# Editing an antibody Fv against a DUF4351 protein

The starting design is an antibody Fv that sits across a largely helical surface of the DUF4351 domain-containing protein from Paracandidimonas soli.

Target sequence, possibly a single domain: MLTLPSALAPDFEQATRAIEQEYTMSFVMSFERNAEARGKAEGMLSILQYQLSRKFGALPDWVDTRLKQADTDTLVLWSDRILFADTLEEVFEVRN

Starting design: VH: EVQLVESGGGVVQPGRSLRLSCAASGFTISFYPTHWVRQAPGRGLEWVAVIFPRGGSTHYVDSVKGRFTISRDNSKNTLYLQMNSLRAEDTAVYFCASEVVSDGEITHYWGQGTLVTVSS VL: DIQMTQSPSSLSASVGDRVTITCRASQSRELTVNWYQQKPGKAPNLLIFANFFLASGVPSRFSGSGSGTEFTLTISSLQPEDFAAYYCLQLIKYPGTFGQGTRLEIK

This is the structural model for those sequences.
């Protein structure tokens, strides 16, 4: 079945989001297990870039620029947003 | 319990087509990025293509663009590679691979590969 | 496209040796790389992802380092099961690109 009926689409979306959240949390857990041997900022930038590329696919060049220029607090903010963001732009957007 | 099994390889003449299949069990293939990677006999690994979850965006190595199509059938939990206009340089073992999470752990699962030989 | 150049292309070493394999990107970019091990006749296995992070089940004698354009895989004390081919891969910019590989042989 290439397309689910409308009545089943919400259940599939919920299961998909649950898997995506576990996927994102697995990177956070891997960061915690491995980060002690690396500088915290270097590891954070590296894992965040990896998470973004795995969740959203090909990363445009502006993402590289934004990641490189961000301080640690901003990187933490973006890593928290990945969990629930539906698009790449939502991770980086300024919120009210 | 997690398994990826490739099939559909064989010997074909240049210009012909083949479709490779990669059947997944133990996880749902559509939830993870899945790739085709090939290795010519006695050579290194070459990344070929990827299909992503959601949206299903795809990317290809330049040498196969316009000739190869990656796709998946979610009802069969199967990844495909349609290979058209095959050339001698496409001769390789073709692996499928997926980045999978289980119990908070990240791992990559690979199939054992299927051989495609393109020769006159 | 980004080319990844591995060095050395082959290496002979003894059990207990420290081994370092290097992968260089053709362009100055913010990249991360994965490292894979492949034994003859087998599919590759992930060792390191995102430059530094051990994949599940990988022994701690494996470590990764690097940023920008130069990345390394280190095996701190070589074991008999580590004699294999090793590959780096970048998947940040598409198309993805592997290094050409390093064959690690017993001395």
């Amino acid at each position: 079945m290439l397309t689910l009926p409308s009545a089943l689409a919400p259940d599939f979306e919920q299961a998909t989001r649950a898997i995506e959240q576990e996927y994102t949390m697995s990177f956070v857990m891997s960061f915690e297990r491995n980060a002690e041997a690396r500088g915290k900022a270097e590891g954070m930038l590296s894992i965040l870039q990896y998470q973004l590329s795995r969740k959203f696919g090909a990363l445009p060049d502006w993402v590289d620029t934004r990641l490189k220029q961000a301080d640690t607090d901003t990187l933490v903010l973006w890593s928290d947003r990945i969990l629930f963001a539906d698009t790449l732009e939502e991770v980086f957007e300024v919120r009210n | 319990e997690v398994q990826l099994v490739e099939s559909g390889g064989g010997v074909v003449q240049p210009g012909r087509s083949l479709r490779l299949s990669c059947a997944a069990s133990g996880f749902t293939i559509s939830f993870y990025p899945t790739h085709w990677v090939r290795q010519a006999p006695g050579r290194g690994l070459e990344w070929v293509a990827v299909i992503f979850p959601r949206g299903g965006s795809t990317h290809y190595v330049d040498s196969v663009k316009g000739r190869f199509t990656i796709s998946r059938d979610n009802s069969k939990n199967t990844l495909y590679l349609q290979m058209n206009s095959l050339r001698a340089e496409d001769t390789a073992v073709y692996f499928c691979a997926s980045e999978v999470v289980s119990d908070g752990e990240i791992t990559h699962y690979w199939g054992q590969g299927t051989l495609v030989t393109v020769s006159s | 496209d980004i080319q990844m150049t591995q060095s050395p292309s082959s290496l002979s070493a003894s059990v207990g040796d420290r081994v370092t394999i290097t992968c260089r990107a053709s362009q100055s970019r913010e990249l991360t790389v994965n490292w894979y091990q492949q034994k003859p006749g087998k599919a590759p296995n992930l060792l390191i992802f995102a430059n530094f992070f051990l994949a599940s089940g990988v022994p701690s004698r494996f470590s990764g380092s690097g940023s920008g354009t130069e990345f390394t895989l280190t095996i701190s004390s070589l074991q008999p099961e580590d004699f294999a081919a090793y590959y780096c891969l970048q998947l940040i910019k598409y198309p993805g690109t592997f290094g050409q590989g390093t064959r690690l042989e017993i001395k």

Binder residues are labelled heavy or light and numbered sequentially along each chain, not by an antibody convention. The heavy chain covers target Ile19, Tyr23 and Phe27, with salt bridges nearby. The light chain lies along the helix bearing target Ser46, Gln49, Tyr50 and Arg54.

Every structure and outcome here is computed rather than measured. Each variant is compared with the reference, the best design so far.

## 1. Heavy R54Y + light L31V

What happens when arginine becomes tyrosine and a leucine shortens?

Result: The pair is predicted to weaken binding. Heavy Arg54 forms salt bridges with target Glu13 and Glu20, whereas light Leu31 only grazes target Gln49. Losing the charge may be responsible, but the variant cannot be placed reliably.

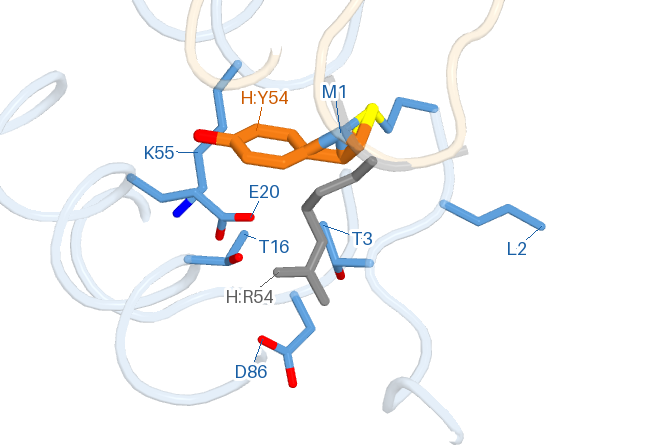
Heavy R54Y near target Thr16, Glu20 and Lys55, with the old side chain gray, the new one orange and target residues blue. These views use one predicted model apiece and draw its polar contacts as dashes; only those that persist from model to model count as bonds in the text.

## 2. Heavy Y32R + light F52I

Can arginine and isoleucine replace two aromatic rings?

Result: The modelled interaction gets weaker. Heavy Tyr32 rests on target Ile19 and Tyr23, and light Phe52 on target Arg38, Glu42, Gly43 and Ser46. The new arrangement is uncertain, so lost ring packing is only a plausible cause.

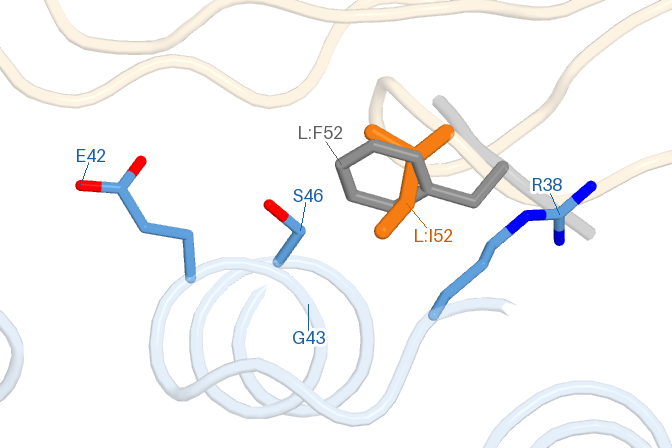
Light F52I beside target Arg38, Glu42, Gly43 and Ser46.

## 3. Heavy S57Q + light E30W

How does enlarging a side chain on each chain fare?

Result: It is computed to be favorable, and this variant becomes the reference. Heavy Gln57 hydrogen-bonds to the backbone of target Phe56 and Ala58, where serine had no stable contact. Light Trp30 gives up a backbone hydrogen bond to target Gln49 but covers target Leu45, Ser46, Gln49 and Lys68. Either edit could supply the gain.

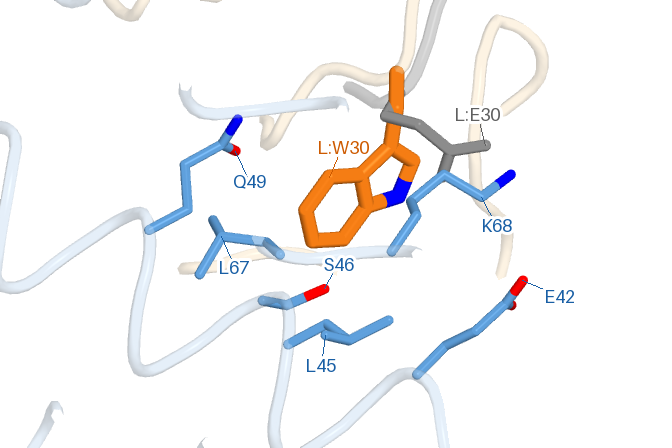
Light E30W with target Leu45, Ser46, Gln49 and Lys68.

## 4. Light F49D + light F52Y

What if one phenylalanine turns acidic and another gains a hydroxyl?

Result: This variant is expected to be a far weaker binder. Light Phe49, a framework residue, lies against target Phe27, Ser30, Ile47 and Tyr50, while light Phe52 meets target Glu42, Gly43 and Ser46. No dependable structure emerges, but burying aspartate among mostly hydrophobic neighbours is probably costly.

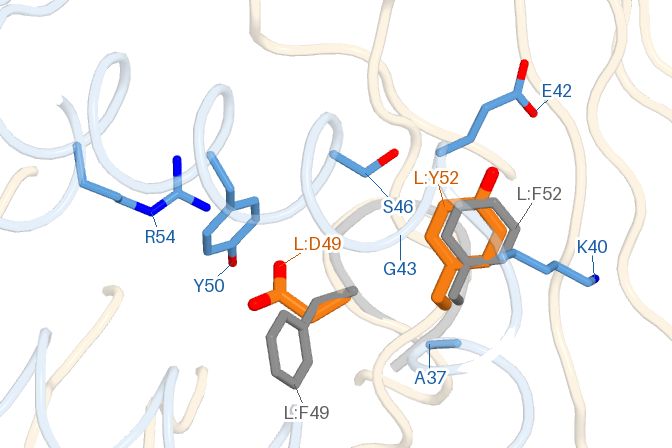
Light F49D + light F52Y laid onto the reference's pose, near target Glu42, Ser46 and Tyr50.

## 5. Heavy Y32F + heavy R54G

What comes of removing a hydroxyl and an arginine side chain?

Result: The variant is inferior by the score. Phenylalanine could preserve packing against target Ile19 and Tyr23, but glycine cannot bridge to target Glu13 and Glu20. That seems the likelier loss, although the new contacts are unresolved.

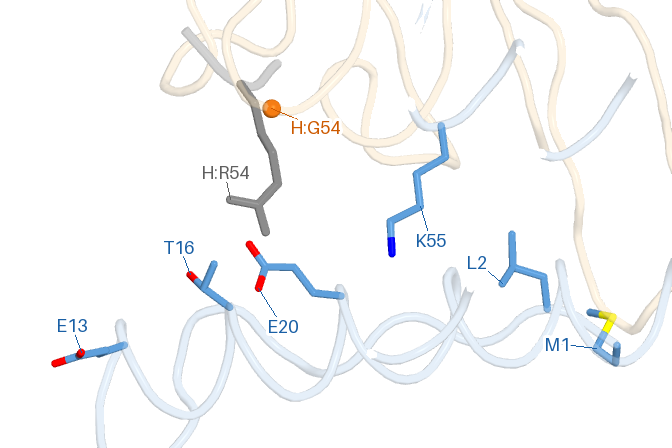
Heavy R54G near target Glu13, Thr16 and Glu20.

## 6. Heavy R54E + light T32L

How does a charge reversal combine with a bulkier, nonpolar residue?

Result: Predicted binding weakens sharply. Glutamate would probably repel target Glu13 and Glu20, and leucine cannot reproduce the side-chain hydrogen bond from light Thr32 to target Gln49. The model is too uncertain to confirm either explanation.

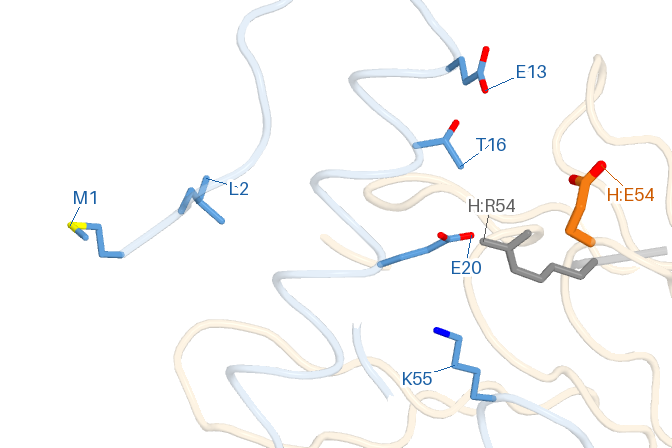
Heavy R54E near target Glu13, Glu20 and Lys55.

## 7. Heavy F31G + light W30S

What follows when two large aromatics shrink?

Result: The modelled interaction gets stronger, and both edits carry forward. Heavy Gly31 gives up packing against target Phe12 and Ala15 and only brushes target Ile19. Light Ser30 trades tryptophan's broad coverage for a backbone hydrogen bond to target Gln49 and contact with target Asp64. Light Tyr94 also gains a hydrogen bond to target Arg54. The loops may settle better, but the contacts do not fully explain the gain.

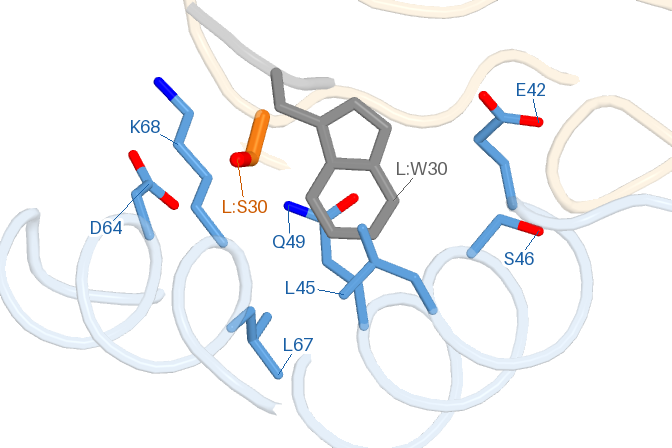
Light W30S with target Gln49, Asp64 and Lys68.

## 8. Light T32I + light N34D

Do isoleucine and aspartate suit two neutral polar positions?

Result: The pair is computed to be strongly unfavorable. Light Ile32 keeps its packing but loses the backbone hydrogen bond to target Gln49. Light Asp34 exchanges a hydrogen bond to target Tyr50 for a salt bridge to target Arg54, while light Leu91 loses backbone bonds to target Ser53 and Arg54. The new charge pairing apparently cannot repay this disrupted network.

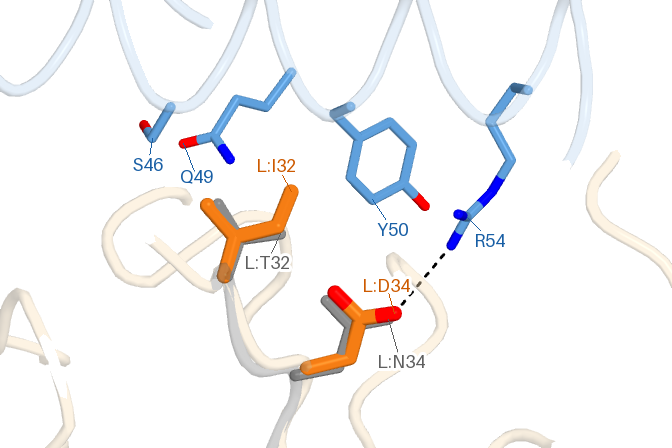
Light T32I + light N34D with target Ser46, Gln49, Tyr50 and Arg54.

## 9. Heavy I106L + light F49K

What if isoleucine becomes its isomer and phenylalanine becomes lysine?

Result: A weaker binder is expected. Heavy Leu106 keeps target Phe27 while shifting from target Ser26 to Tyr23. Light Lys49 hydrogen-bonds to target Ser30 but loses the ring's contacts with target Phe27, Ile47 and Tyr50, plausibly a poor trade on a hydrophobic patch.

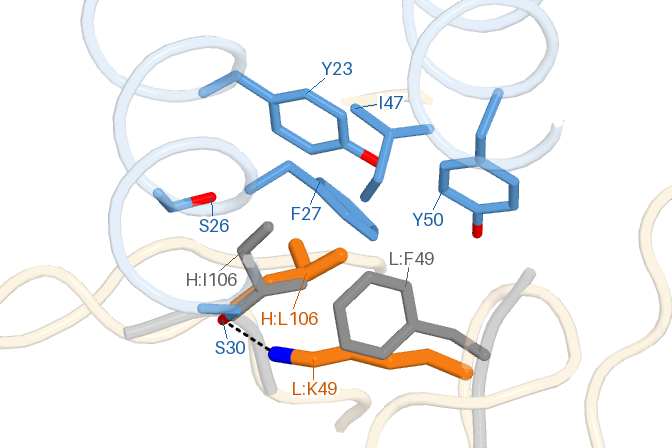
Heavy I106L + light F49K with target Tyr23, Phe27, Ser30 and Tyr50.

## 10. Heavy P33Y + light N34S

How does the design respond to tyrosine for proline and serine for asparagine?

Result: The edits are predicted to weaken binding greatly. Heavy Pro33 touches target Tyr23, and light Asn34 hydrogen-bonds to target Tyr50. Tyrosine may crowd the interface and serine may fall short, though no trustworthy placement shows this.

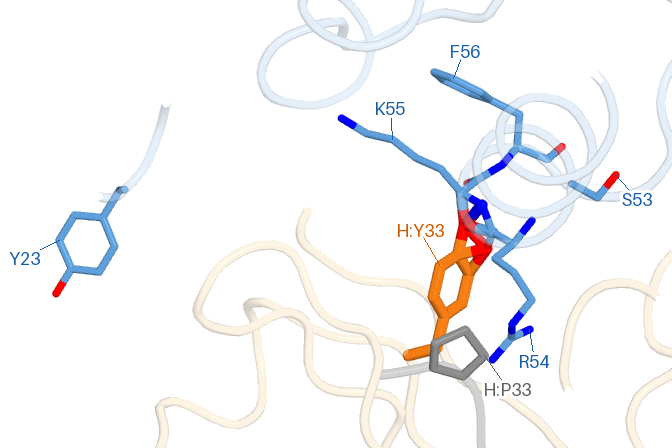
Heavy P33Y near target Tyr23, Ser53 and Arg54.

## 11. Light L31H + light F53G

What is the effect of introducing histidine and glycine in separate light loops?

Result: By the score, the variant is far inferior. Light Leu31 hardly reaches target Gln49, whereas light Phe53 nestles among target Phe31, Asn34, Ala37, Gly43 and Ile47. Emptying that space is the likelier cause, but the variant's position remains unclear.

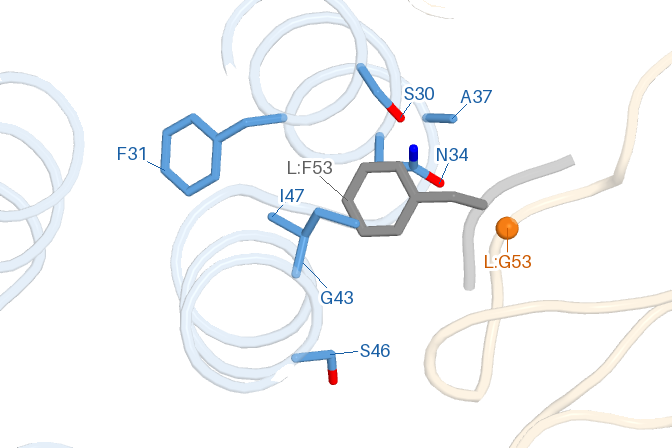
Light F53G among target Phe31, Asn34, Ala37 and Ile47.

## 12. Heavy V100G + heavy I106P

What do glycine and proline do in the third heavy loop?

Result: They are predicted to strengthen binding, and the variant becomes the reference. Heavy Gly100 skims target Tyr23, where valine made no lasting contact. Heavy Pro106 retains target Ser26 and Phe27 and adds target Ser30. Both edits alter backbone freedom, so a better loop shape may contribute.

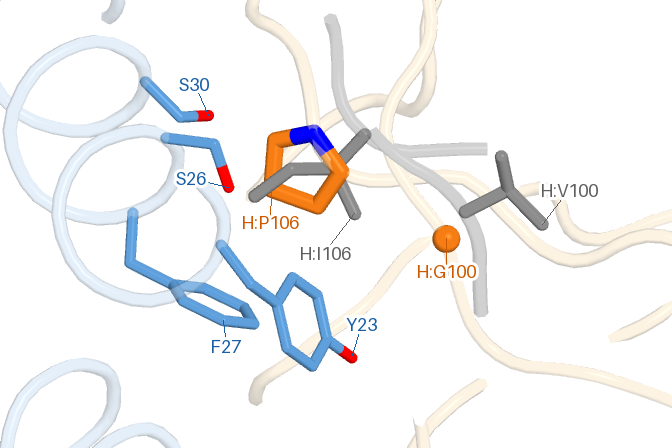
Heavy V100G + heavy I106P with target Tyr23, Ser26, Phe27 and Ser30.

## 13. Light S30W + light V33L

What happens when tryptophan returns, with a leucine nearby?

Result: Predicted binding is about the same, so the reference stays. Light Trp30 replaces a backbone hydrogen bond to target Asp64 with packing against target Leu45, Gln49, Asp64, Leu67 and Lys68. Light position 33 remains out of contact. Hydrogen bonds lost to target Ser46 and Leu59 may offset the added packing.

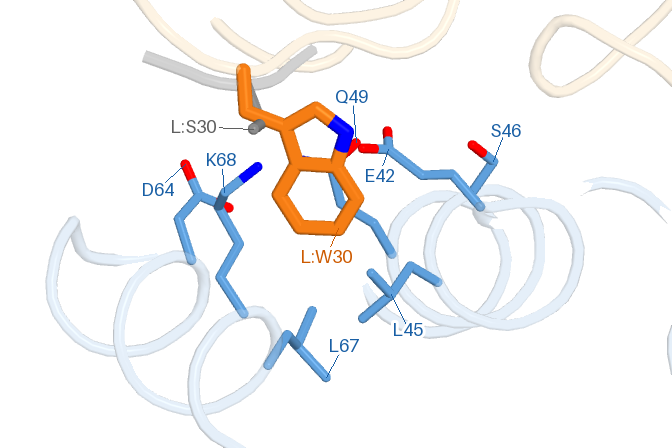
Light S30W with target Leu45, Gln49, Asp64 and Leu67.

## 14. Heavy F52W + light N51L

How do a larger ring and a nonpolar replacement for asparagine fare?

Result: This combination is computed to be unfavorable. Heavy Trp52 still meets target Arg54 and Gly57, and light Leu51 still meets target Ser46. However, heavy Gln57 and light Tyr94 lose their hydrogen bonds to the target, suggesting that the cost falls on surrounding residues.

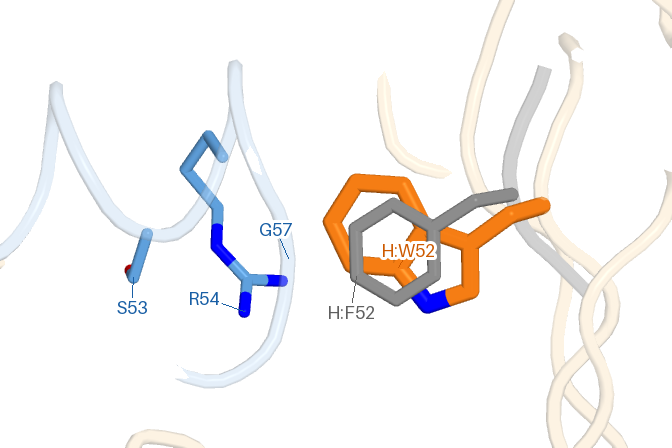
Heavy F52W beside target Ser53, Arg54 and Gly57.

## 15. Heavy P33H + heavy P106D

What if two prolines give way to histidine and aspartate?

Result: The modelled interaction gets much weaker. Heavy Pro33 lightly touches target Tyr23 and Arg54, and heavy Pro106 lies against target Ser26, Phe27 and Ser30. With no reliable geometry to inspect, altered loop shape and a charge beside target Phe27 are both possible causes.

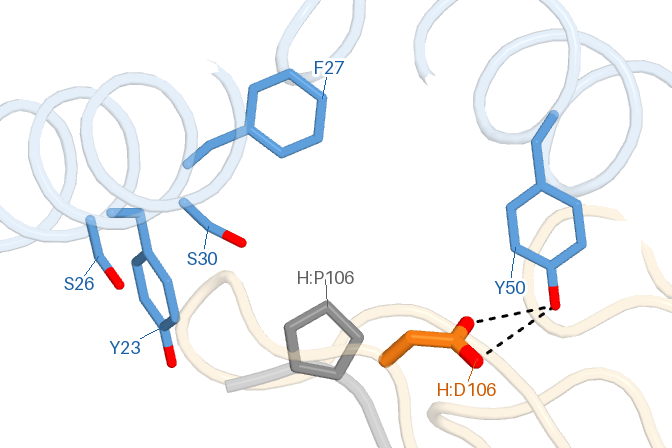
Heavy P106D near target Ser26, Phe27 and Ser30.

## 16. Heavy S102H + light S30W

Does replacing two serines with rings change the picture?

Result: The score is essentially level, and neither edit is kept. Heavy position 102 has no steady partner before or after. Light Trp30 again spreads over target Leu45, Leu67 and Lys68, while light Lys93 loses its hydrogen bond to target Leu59, so gains and losses may cancel.

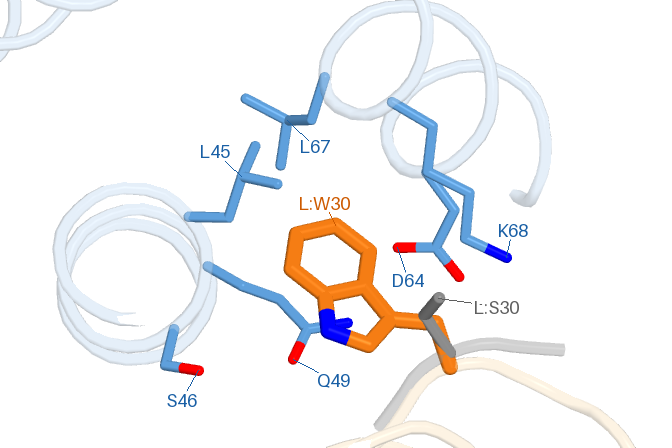
Light S30W beside target Leu45, Gln49 and Lys68.

## 17. Light S30W + light G96L

What about pairing that tryptophan with leucine in place of glycine?

Result: A comparable binder is expected, leaving the reference unchanged. Light Leu96, like glycine, makes no persistent contact. Light Trp30 covers the same patch as before, but light Lys93 and Tyr94 lose hydrogen bonds, perhaps balancing the extra surface.

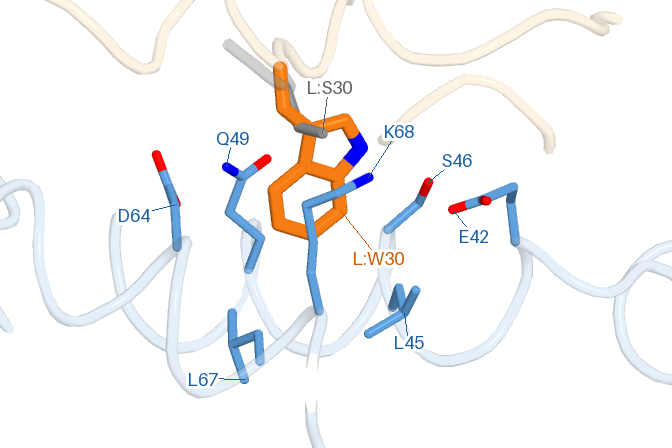
Light S30W near target Asp64, Leu67 and Lys68.

## 18. Light F52L + light F53V

Can smaller aliphatic residues stand in for adjacent phenylalanines?

Result: The exchange is computed to be roughly neutral and is not adopted. Light Leu52 retains only target Gly43, while light Val53 keeps target Ile47 and picks up target Ser30. Preserved hydrophobic cover, or the new hydrogen bond from heavy Ser30 to target Thr16, may compensate for the smaller footprint.

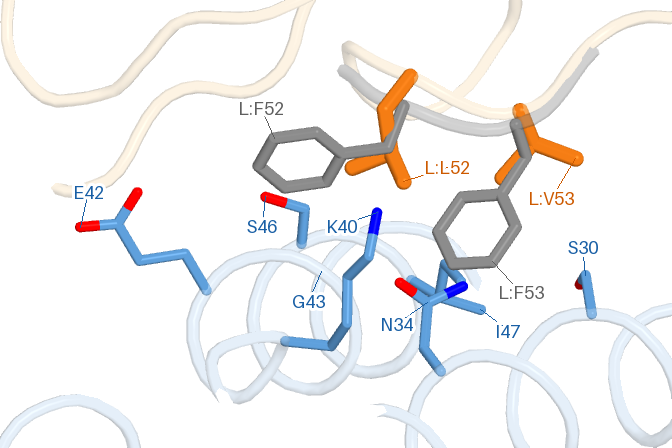
Light F52L + light F53V with target Ser30, Gly43 and Ile47.

## The final design

The best design is variant 12, which carries heavy F31G + S57Q + V100G + I106P and light E30S. It is expected to be a far stronger binder than the start, although its modelled interface is only moderately confident.

Final design: VH: EVQLVESGGGVVQPGRSLRLSCAASGFTISGYPTHWVRQAPGRGLEWVAVIFPRGGQTHYVDSVKGRFTISRDNSKNTLYLQMNSLRAEDTAVYFCASEGVSDGEPTHYWGQGTLVTVSS VL: DIQMTQSPSSLSASVGDRVTITCRASQSRSLTVNWYQQKPGKAPNLLIFANFFLASGVPSRFSGSGSGTEFTLTISSLQPEDFAAYYCLQLIKYPGTFGQGTRLEIK

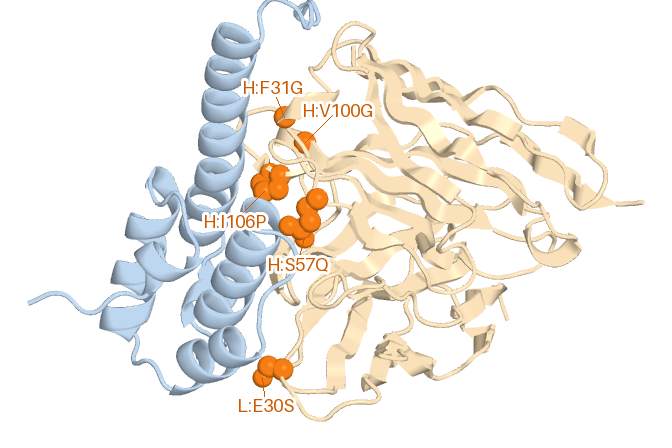
The final complex, with the target pale blue, the binder pale orange and side chains that differ from the start as orange spheres.

## What this target wants

The predictions favor hydrophobic cover over target Tyr23, Phe27, Ile47 and Tyr50, supplied by aromatic heavy Tyr32 and light Phe49, compact heavy Pro106, and a nonpolar residue at light 53. Smaller hydrophobes at light 52 and 53 are tolerated together.

Around that core, they favor well-placed polar groups: light Thr32 at target Gln49, light Asn34 at target Tyr50, heavy Glu99 and light Tyr94 at target Arg54, and heavy Gln57 at the target's loop backbone. Positively charged heavy Arg54 suits target Glu13 and Glu20.

The predictions argue against charging light 49, stripping light 53 to glycine, replacing heavy Arg54 or light Asn34, and enlarging heavy Pro33 or light Thr32. Tryptophan at light 30 shows no computed advantage over serine despite its wider contact. Because all edits come in pairs, these preferences for individual positions remain inferences.